User: The target is transcription factor E from Cenarchaeum symbiosum.

Target sequence: MIDKYEDPFIRIAVMIGGDEYLKVARSLLKAEDATDEEIASSTGLRINMVRKVLYDLFGKSLISGVRVKDERKGWFVYRWRSRREEVESFIENQKKKIMGRLQQRLDYENSSEFYHCGNDDCQRITFEGALEEMFKCPSCGKVLNLKKNDKAKKAFGKKIDEIKKDLQQTF

Starting nanobody, numbered sequentially along the chain: QLQLVESGGGLVQAGGSMRLSCAASGSIEYYPFGWHRQAPGKQRELVAAIGLLEPTYDDSVKGRFTISRDNTKNTVYLQMNSLKVEDTAVYYCARDDYEGGKSIAYWGQGTQVTVSS

A model of the two together, with the target as the first chain:
């Protein structure tokens, strides 16, 4: 179970690939850096799964790796570490996208007055559309009445403001 | 059981070129591979390695040898150019692995490369 106060790096890893990514990400955060073998040992995951996760995270720029010569083996091993600053940028971009979608919805709600027949199976119609239909629902024939959307507009605006405040307090 | 089979070795004149292949019986994706060689009377030495990051090479072959992989064919290659008599050795392909809490390697049987003057 992921706590809402869990490190953003962990949360992004879980979003990408679930439990296996959670385990690898937690192992990476326990130490400044780690090899794939150290991660496999600490997580109990098979080495090819650890490597698959690391490769995927590396391709998404969420981790970095440096080559270090292993004096006992005579070849290079890779030491991986999280790129926490890239996680912060990713989260900021996602918040901006959500805010943009909310703003588009708010702009639409502000663009017209909407009319509705009261039948839950029927859609709202703009004022211009209602006038063209002589204020009768084209789907069911009932009279179209003004449907106030002030509560929806206020809710969208409040959420937008919450996201703006979050972005200003950025991790 | 993973099998690694090297091929492409043989006799070549100094200055010539040769390409070695290491065919794996299973997936090579996400596994580091190395080419090693052992000359008569010498210890086996790593010549080139390829993994998740850029390939690495021993100083004695840098600029002359190129390691590469083809995941669709489950094959790792060693392109050897400007060959020298000193490159004469049995060349082994190895896959780096980790099982039971220990680092292990799977080895091929080797292919002989002989460079004549």
């Amino acid at each position: 179970m992921i706590d809402k106060y869990e490190d953003p790096f962990i949360r992004i890893a879980v979003m990408i690939g679930g439990d296996e990514y959670l385990k690898v990400a937690r192992s990476l955060l326990k130490a400044e850096d780690a090899t794939d073998e150290e991660i496999a040992s600490s997580t109990g995951l098979r080495i090819n799964m650890v490597r698959k996760v690391l490769y995927d995270l590396f391709g998404k720029s969420l981790i970095s790796g440096v080559r270090v010569k292993d004096e006992r083996k005579g070849w290079f091993v890779y030491r991986w570490r999280s790129r926490r600053e890239e996680v912060e940028s990713f989260i900021e971009n996602q918040k901006k996208k959500i805010m943009g979608r909310l703003q588009q919805r708010l702009d639409y709600e502000n663009s017209s007055e909407f009319y509705h027949c009261g039948n839950d199976d029927c859609q709202r119609i703009t004022f211009e559309g209602a006038l063209e239909e002589m204020f009768k629902c084209p789907s069911c024939g009932k009279v179209l009445n003004l449907k106030k959307n002030d509560k929806a507009k206020k809710a969208f605006g409040k959420k937008i403001d919450e996201i703006k405040k979050d972005l200003q307090q950025t991790f | 059981q993973l099998q690694l089979v090297e091929s492409g070795g043989g006799l070549v004149q100094a200055g010539g070129s040769m390409r070695l292949s290491c065919a794996a019986s299973g997936s090579i994706e996400y596994y580091p591979f190395g080419w090693h060689r052992q000359a008569p009377g010498k210890q086996r030495e790593l010549v080139a390695a390829i993994g998740l990051l850029e390939p690495t090479y021993d100083d004695s072959v840098k600029g002359r040898f190129t390691i590469s992989r083809d995941n669709t064919k489950n094959t790792v290659y060693l392109q050897m150019n400007s060959l020298k008599v000193e490159d004469t050795a049995v060349y082994y392909c190895a896959r780096d692995d980790y099982e039971g809490g220990k680092s292990i390697a799977y080895w091929g049987q080797g292919t002989q490369v002989t460079v004549s003057s």

All structures and binding outcomes here are computed predictions rather than measurements.

What happens in the first step, with binder edits Y30I and L53M?

Expert: The pair is predicted to be very harmful. Before the edits, binder Y30 in CDR1 rests against target R51, K52 and Y55, and binder L53 in CDR2 against target F58 and Y78. Afterward the nanobody cannot be placed reliably. Losing the broad tyrosine ring may matter, but either edit could be responsible.

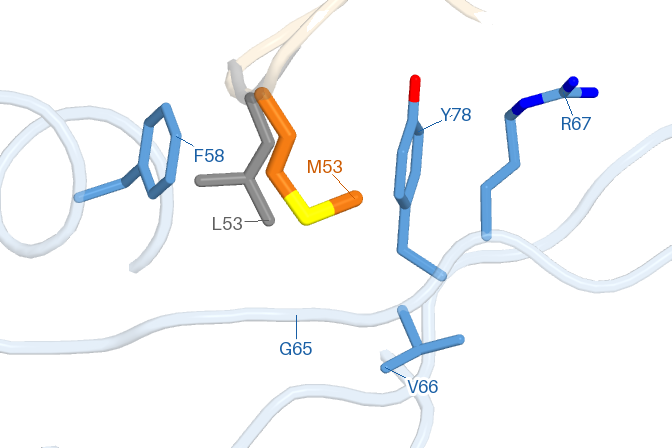
L53M near target F58, G65, V66, R67 and Y78, with the old binder overlaid on the new pose, the old side chain gray, the new orange and target residues blue. The close-ups each come from a single predicted structure, whose polar contacts are dashed; the discussion ignores those that don't recur across predictions.

User: What about Y31E and D97Y on the starting design?

Expert: Predicted affinity is about the same, so the start remains the running best. Binder Y31 gives up its hydrogen bond and packing with target N48, and the glutamate only grazes target R51. In CDR3, binder D97 is marginal, and tyrosine there finds no lasting partner.

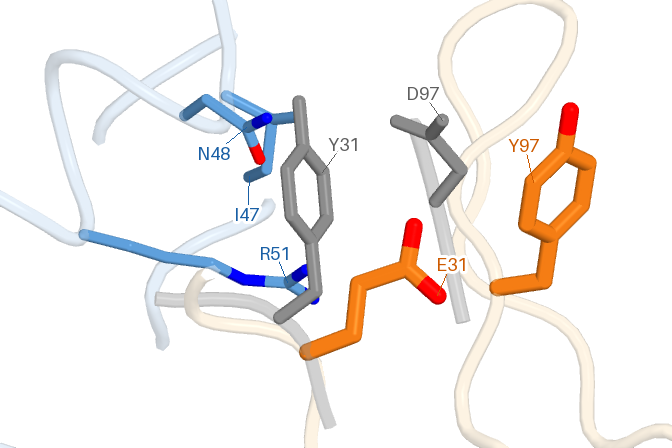
Y31E and D97Y with target I47, N48 and R51.

User: And E54D with S103N?

Expert: This design is predicted to bind more weakly. Binder S103 hydrogen-bonds to target E37 and K73, whereas asparagine just leans on R72 and K73. Binder D54 gains a backbone hydrogen bond to target R67, but binder D96 loses its salt bridge to target R51. The polar losses may outweigh the gains.

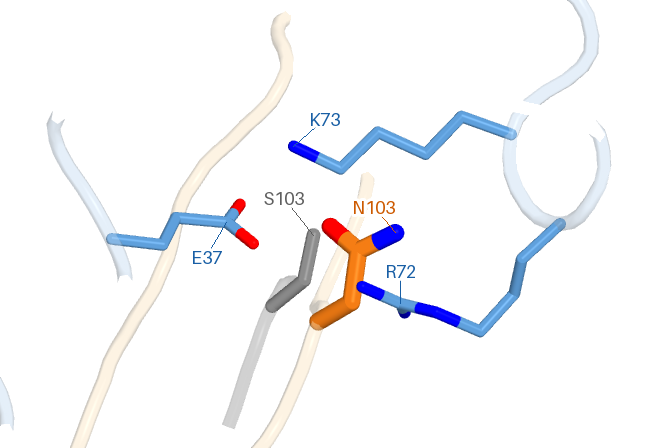
S103N beside target E37, R72 and K73.

User: How do L52D and Y98F fare?

Expert: They are computed to be strongly unfavorable, and no dependable binding arrangement emerges. Binder L52 originally lies against target Y55, and binder Y98 against target E37, A40 and I47. Pressing a charge onto an aromatic ring is plausibly costly, though the missing hydroxyl could also contribute.

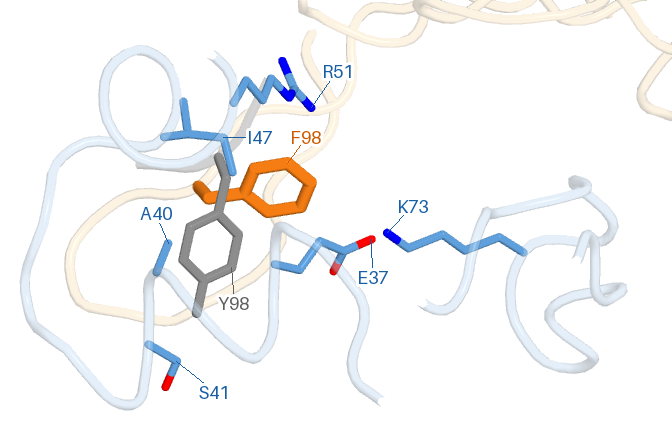
Y98F among target E37, A40, S41, I47, R51 and K73.

User: What do P32N and Y98V do?

Expert: Predicted affinity is higher, and both edits enter the running best. Binder V98 reaches the same target residues as tyrosine, E37, A40 and I47, so a compact side chain appears sufficient on this helical surface. Binder N32 touches target R51 less than proline does, while neighboring Y30 and Y31 gain packing on target N48 and I47, respectively. CDR1 may settle better, but neither edit can be credited alone.

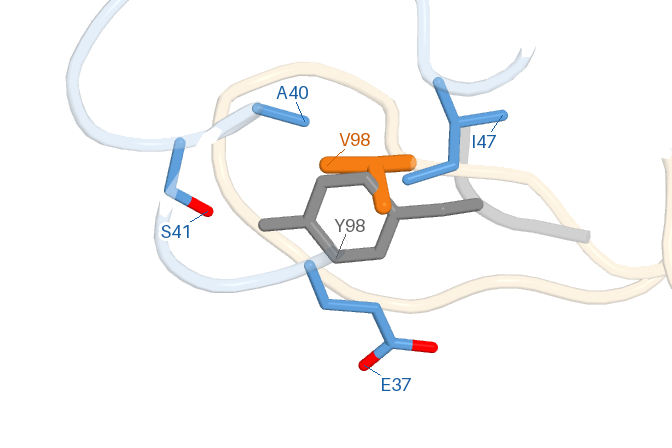
Y98V against target E37, A40, S41 and I47.

User: From there, what about Y30H and S103H?

Expert: The result is far inferior by the score. In the running best, binder Y30 contacts target N48, R51 and K52, and binder S103 hydrogen-bonds to target E37. The edited complex is too uncertain to show what the histidines do.

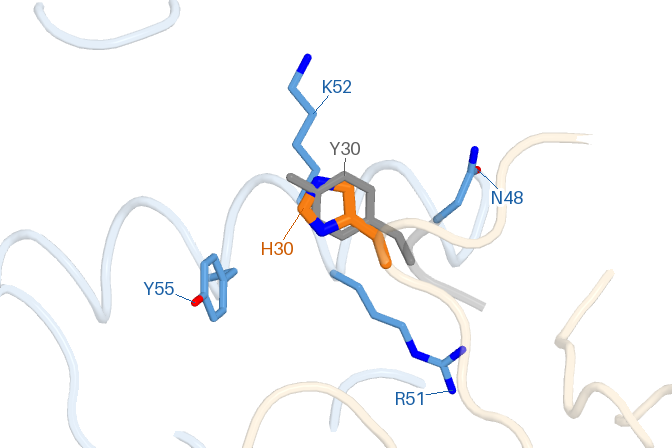
Y30H with target N48, R51, K52 and Y55.

User: And Y31H with G101S?

Expert: Predicted affinity is much lower, again without a trustworthy pose. Binder Y31 normally hydrogen-bonds to target R46 and covers I47 and N48, while binder G101 makes a backbone hydrogen bond to target S41. Tyrosine's reach or glycine's flexibility might matter here.

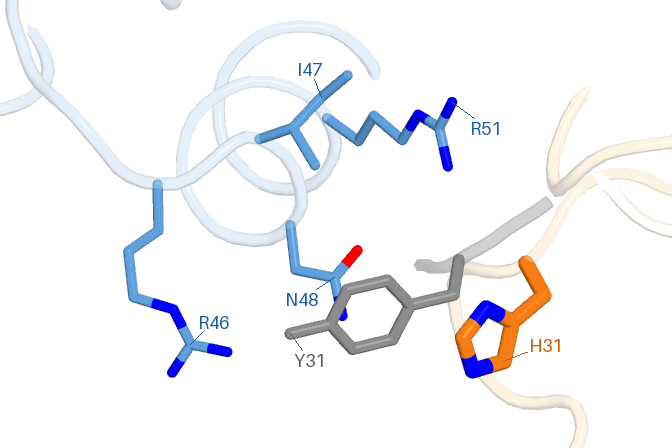
Y31H near target R46, I47, N48 and R51.

User: What comes of Y30L with L53M?

Expert: These edits are predicted to be harmful. Binder L30 keeps the backbone hydrogen bond to target R51 but no longer packs against it, suggesting that the ring supplies useful surface. Binder M53 shifts from target Y55 toward F76 and V77 while keeping Y78, and binder L52 also leaves Y55.

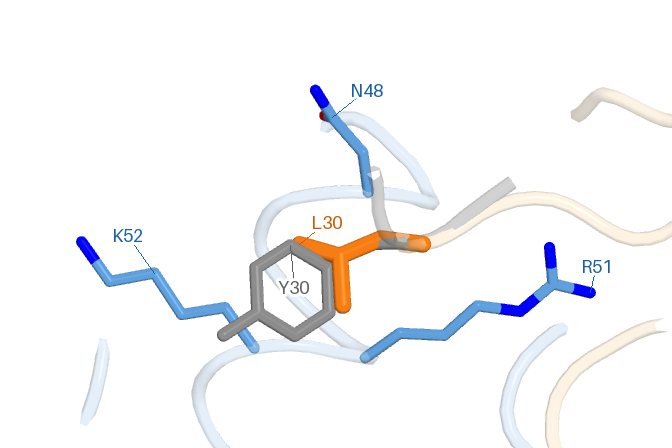
Y30L beside target N48, R51 and K52.

User: How about L52V and S103P?

Expert: The nanobody is predicted to bind more weakly. Binder V52 keeps target Y55 and adds R51, while binder P103 trades the hydrogen bond to target E37 for packing on E37 and R72. These contacts do not clearly explain the decline.

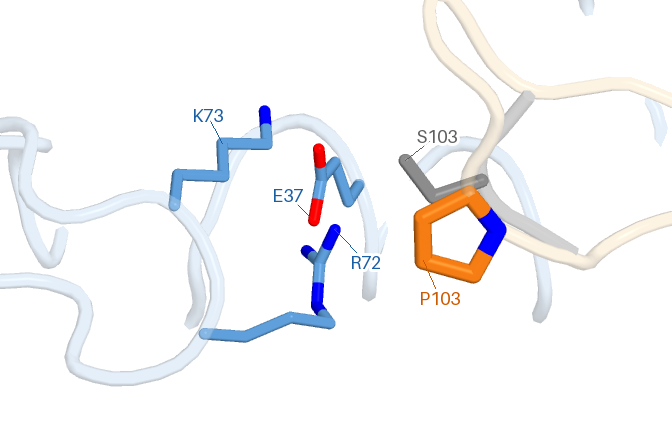
S103P with target E37, R72 and K73.

User: What is the effect of T56D and A105L?

Expert: They are computed to be favorable and are carried forward. In CDR2, binder T56 rests on target W75, whereas aspartate forms a salt bridge with R67, packs against F76 and hydrogen-bonds to its backbone. In CDR3, binder A105 has no stable contact, but the longer leucine reaches target K73 and W75. Charge pairing and added hydrophobic cover are both plausible contributors.

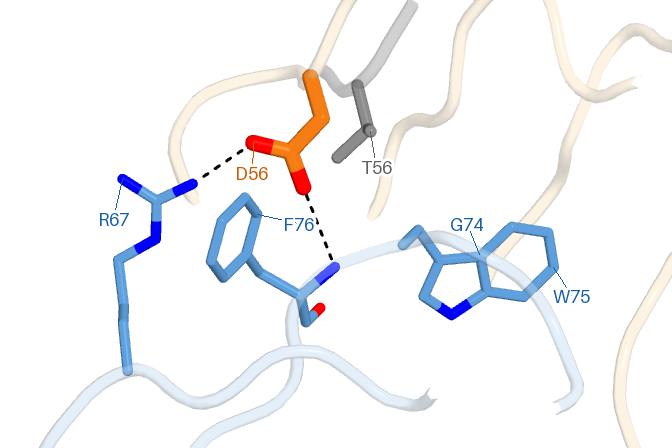
T56D near target R67, G74, W75 and F76.

User: What happens with G51N and S103P?

Expert: This design is predicted to bind more tightly and becomes the running best. Binder N51 only brushes target Y55 and Y78, but nearby binder E54 gains a salt bridge to target R67 and a hydrogen bond to Y78, perhaps through a reshaped CDR2. Binder P103 replaces the hydrogen bond to target E37 with packing. Proline also appears in the unfavorable pair with L52V, so its own effect is unresolved.

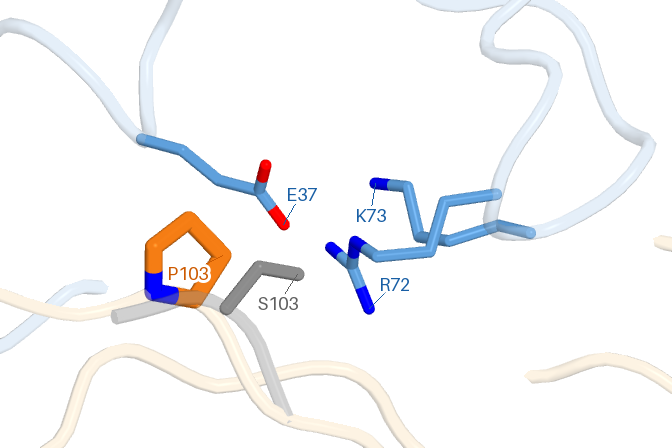
S103P alongside target E37, R72 and K73.

User: And L52M with I104E?

Expert: They are predicted to be harmless, with no clear gain, and are not kept. Binder M52 lies on target Y55 as leucine does, consistent with their similar hydrophobic character. Binder position 104 hardly reaches target R72 with either side chain.

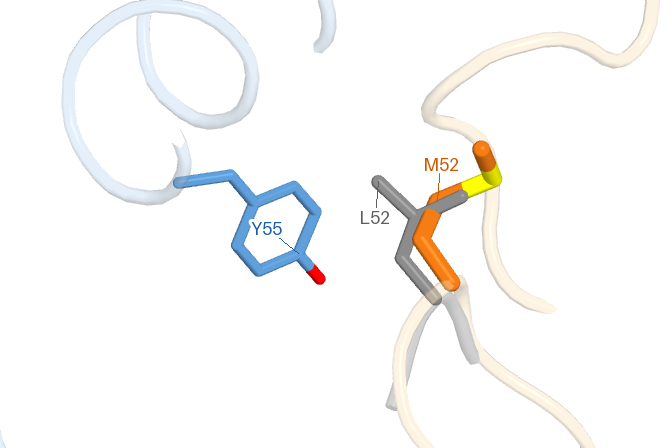
L52M against target Y55.

User: What about G101W and L105K?

Expert: This step is computed to be highly unfavorable. Binder W101 spreads over target A40, S41 and G44 but loses glycine's backbone hydrogen bond to S41. Binder K105 gives up leucine's packing on target K73 and W75, possibly because the lysines repel each other.

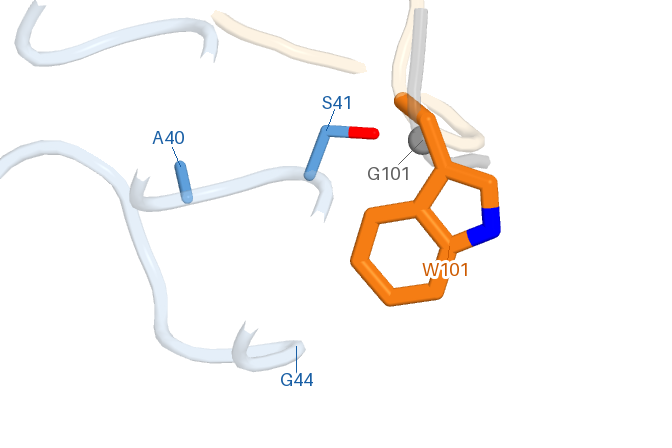
G101W beside target A40, S41 and G44.

User: How do N32D and I104V compare?

Expert: Predicted affinity is essentially unchanged, and the running best stands. Binder D32 adds a salt bridge to target R51 but sits near the negative target D36, which may cancel the benefit. Binder V104 remains at the fringe, by target R72.

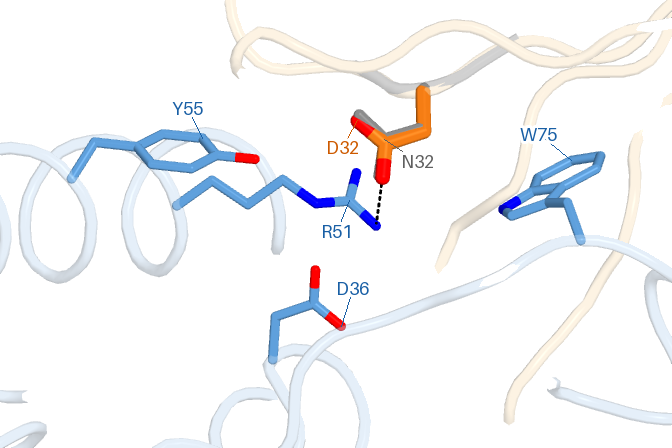
N32D among target D36, R51, Y55 and W75.

User: What do Y31S and L52Y give?

Expert: The design is slightly inferior by the score. Binder S31 hydrogen-bonds to target N48 but lacks tyrosine's bond to R46 and its packing on I47 and N48, a possible source of the small cost. Binder Y52 still meets target Y55.

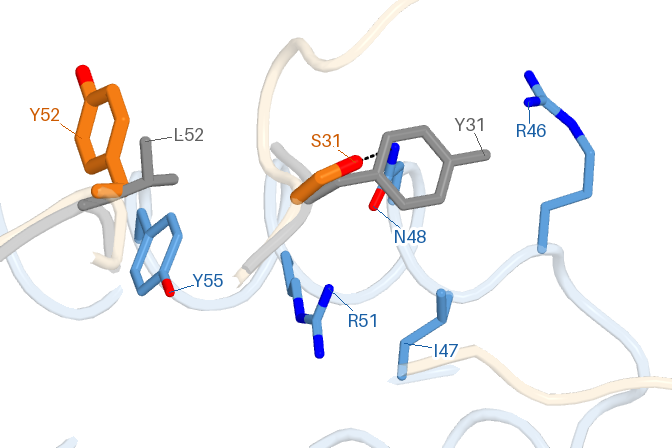
Y31S and L52Y with target R46, I47, N48, R51 and Y55.

User: What about the reversions D56T and P103S?

Expert: Together they are predicted to be mildly harmful. Binder T56 still touches target F76 but loses the bond to its backbone and the salt bridge to R67. Binder S103 recovers its hydrogen bond to target E37, apparently without making up the difference.

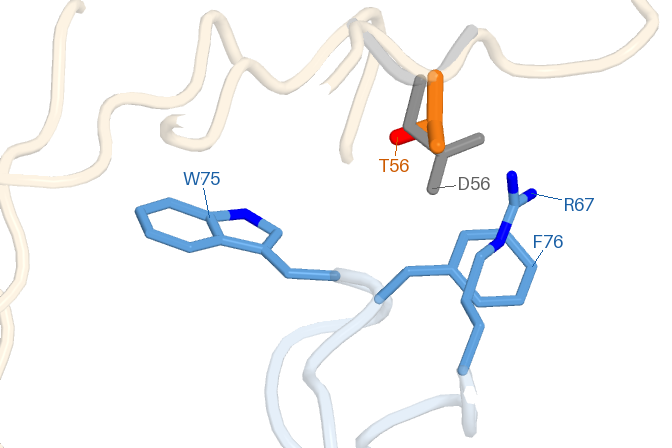
D56T near target R67, W75 and F76.

User: And Y31A with A49L?

Expert: Predicted affinity is lower. Binder A31 only skims target N48 and R51, abandoning tyrosine's hold on R46 and I47. Binder L49 adds target F76 to alanine's contact with W75, but binder framework residue H36 loses its packing on W75. Either lost CDR1 surface or crowding around the tryptophan could explain it.

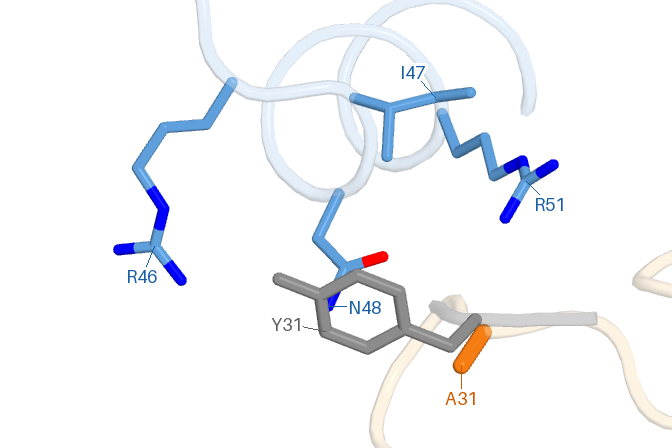
Y31A with target R46, I47, N48 and R51.

User: How do E29D and D56T fare?

Expert: The pair is computed to be roughly neutral and is not kept. Binder position 29 scarcely meets target N48 either way. Binder T56 again loses the salt bridge to target R67, so that bridge seems dispensable unless E29D compensates.

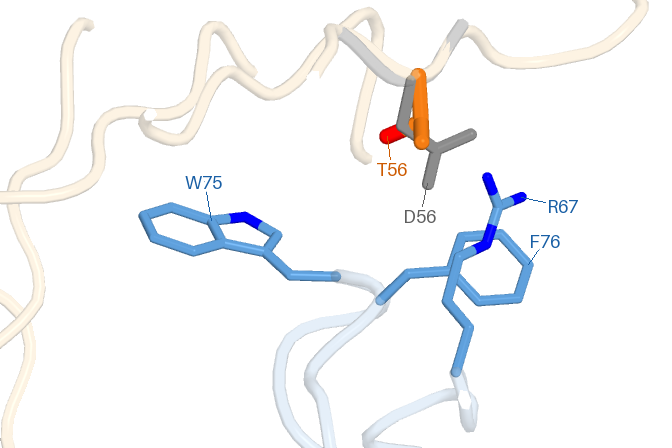
D56T beside target R67, W75 and F76.

User: Which design is best overall, and what does this target want?

Expert: The best carries P32N, G51N, T56D, Y98V, S103P and A105L. It is far superior to the start by the score, with a confidently modelled interface.

Final sequence: QLQLVESGGGLVQAGGSMRLSCAASGSIEYYNFGWHRQAPGKQRELVAAINLLEPDYDDSVKGRFTISRDNTKNTVYLQMNSLKVEDTAVYYCARDDVEGGKPILYWGQGTQVTVSS

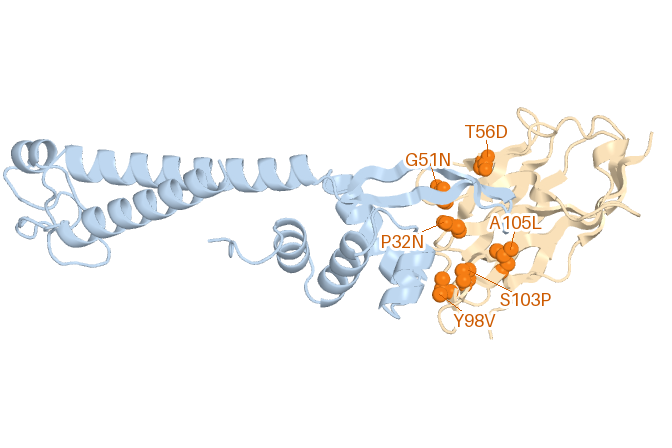
The final complex, with the target pale blue, the binder pale orange and side chains that differ from the start as orange spheres.

The predictions favor tyrosines at binder positions 30 and 31, covering target R46, I47, N48, R51, K52 and Y55. Every pair replacing Y30 is unfavorable, while Y31 is sometimes replaceable at little cost. They also favor hydrophobic cover for the target's aromatics: binder L52 and L53 over target Y55, F58 and Y78, and binder L105, H36, L46 and A49 around target W75.

In CDR3, the favored design has compact V98, G101 and P103 along the target helix spanning E37 to S41. Acidic binder E54 and D56 pair with target R67, and binder D96 with target R51 and K73, although an extra salt bridge does not reliably raise predicted affinity.

The predictions argue against aspartate at binder position 52, lysine at 105, and replacing Y30 or G101. Because the edits come in pairs, these single-position preferences remain inferences.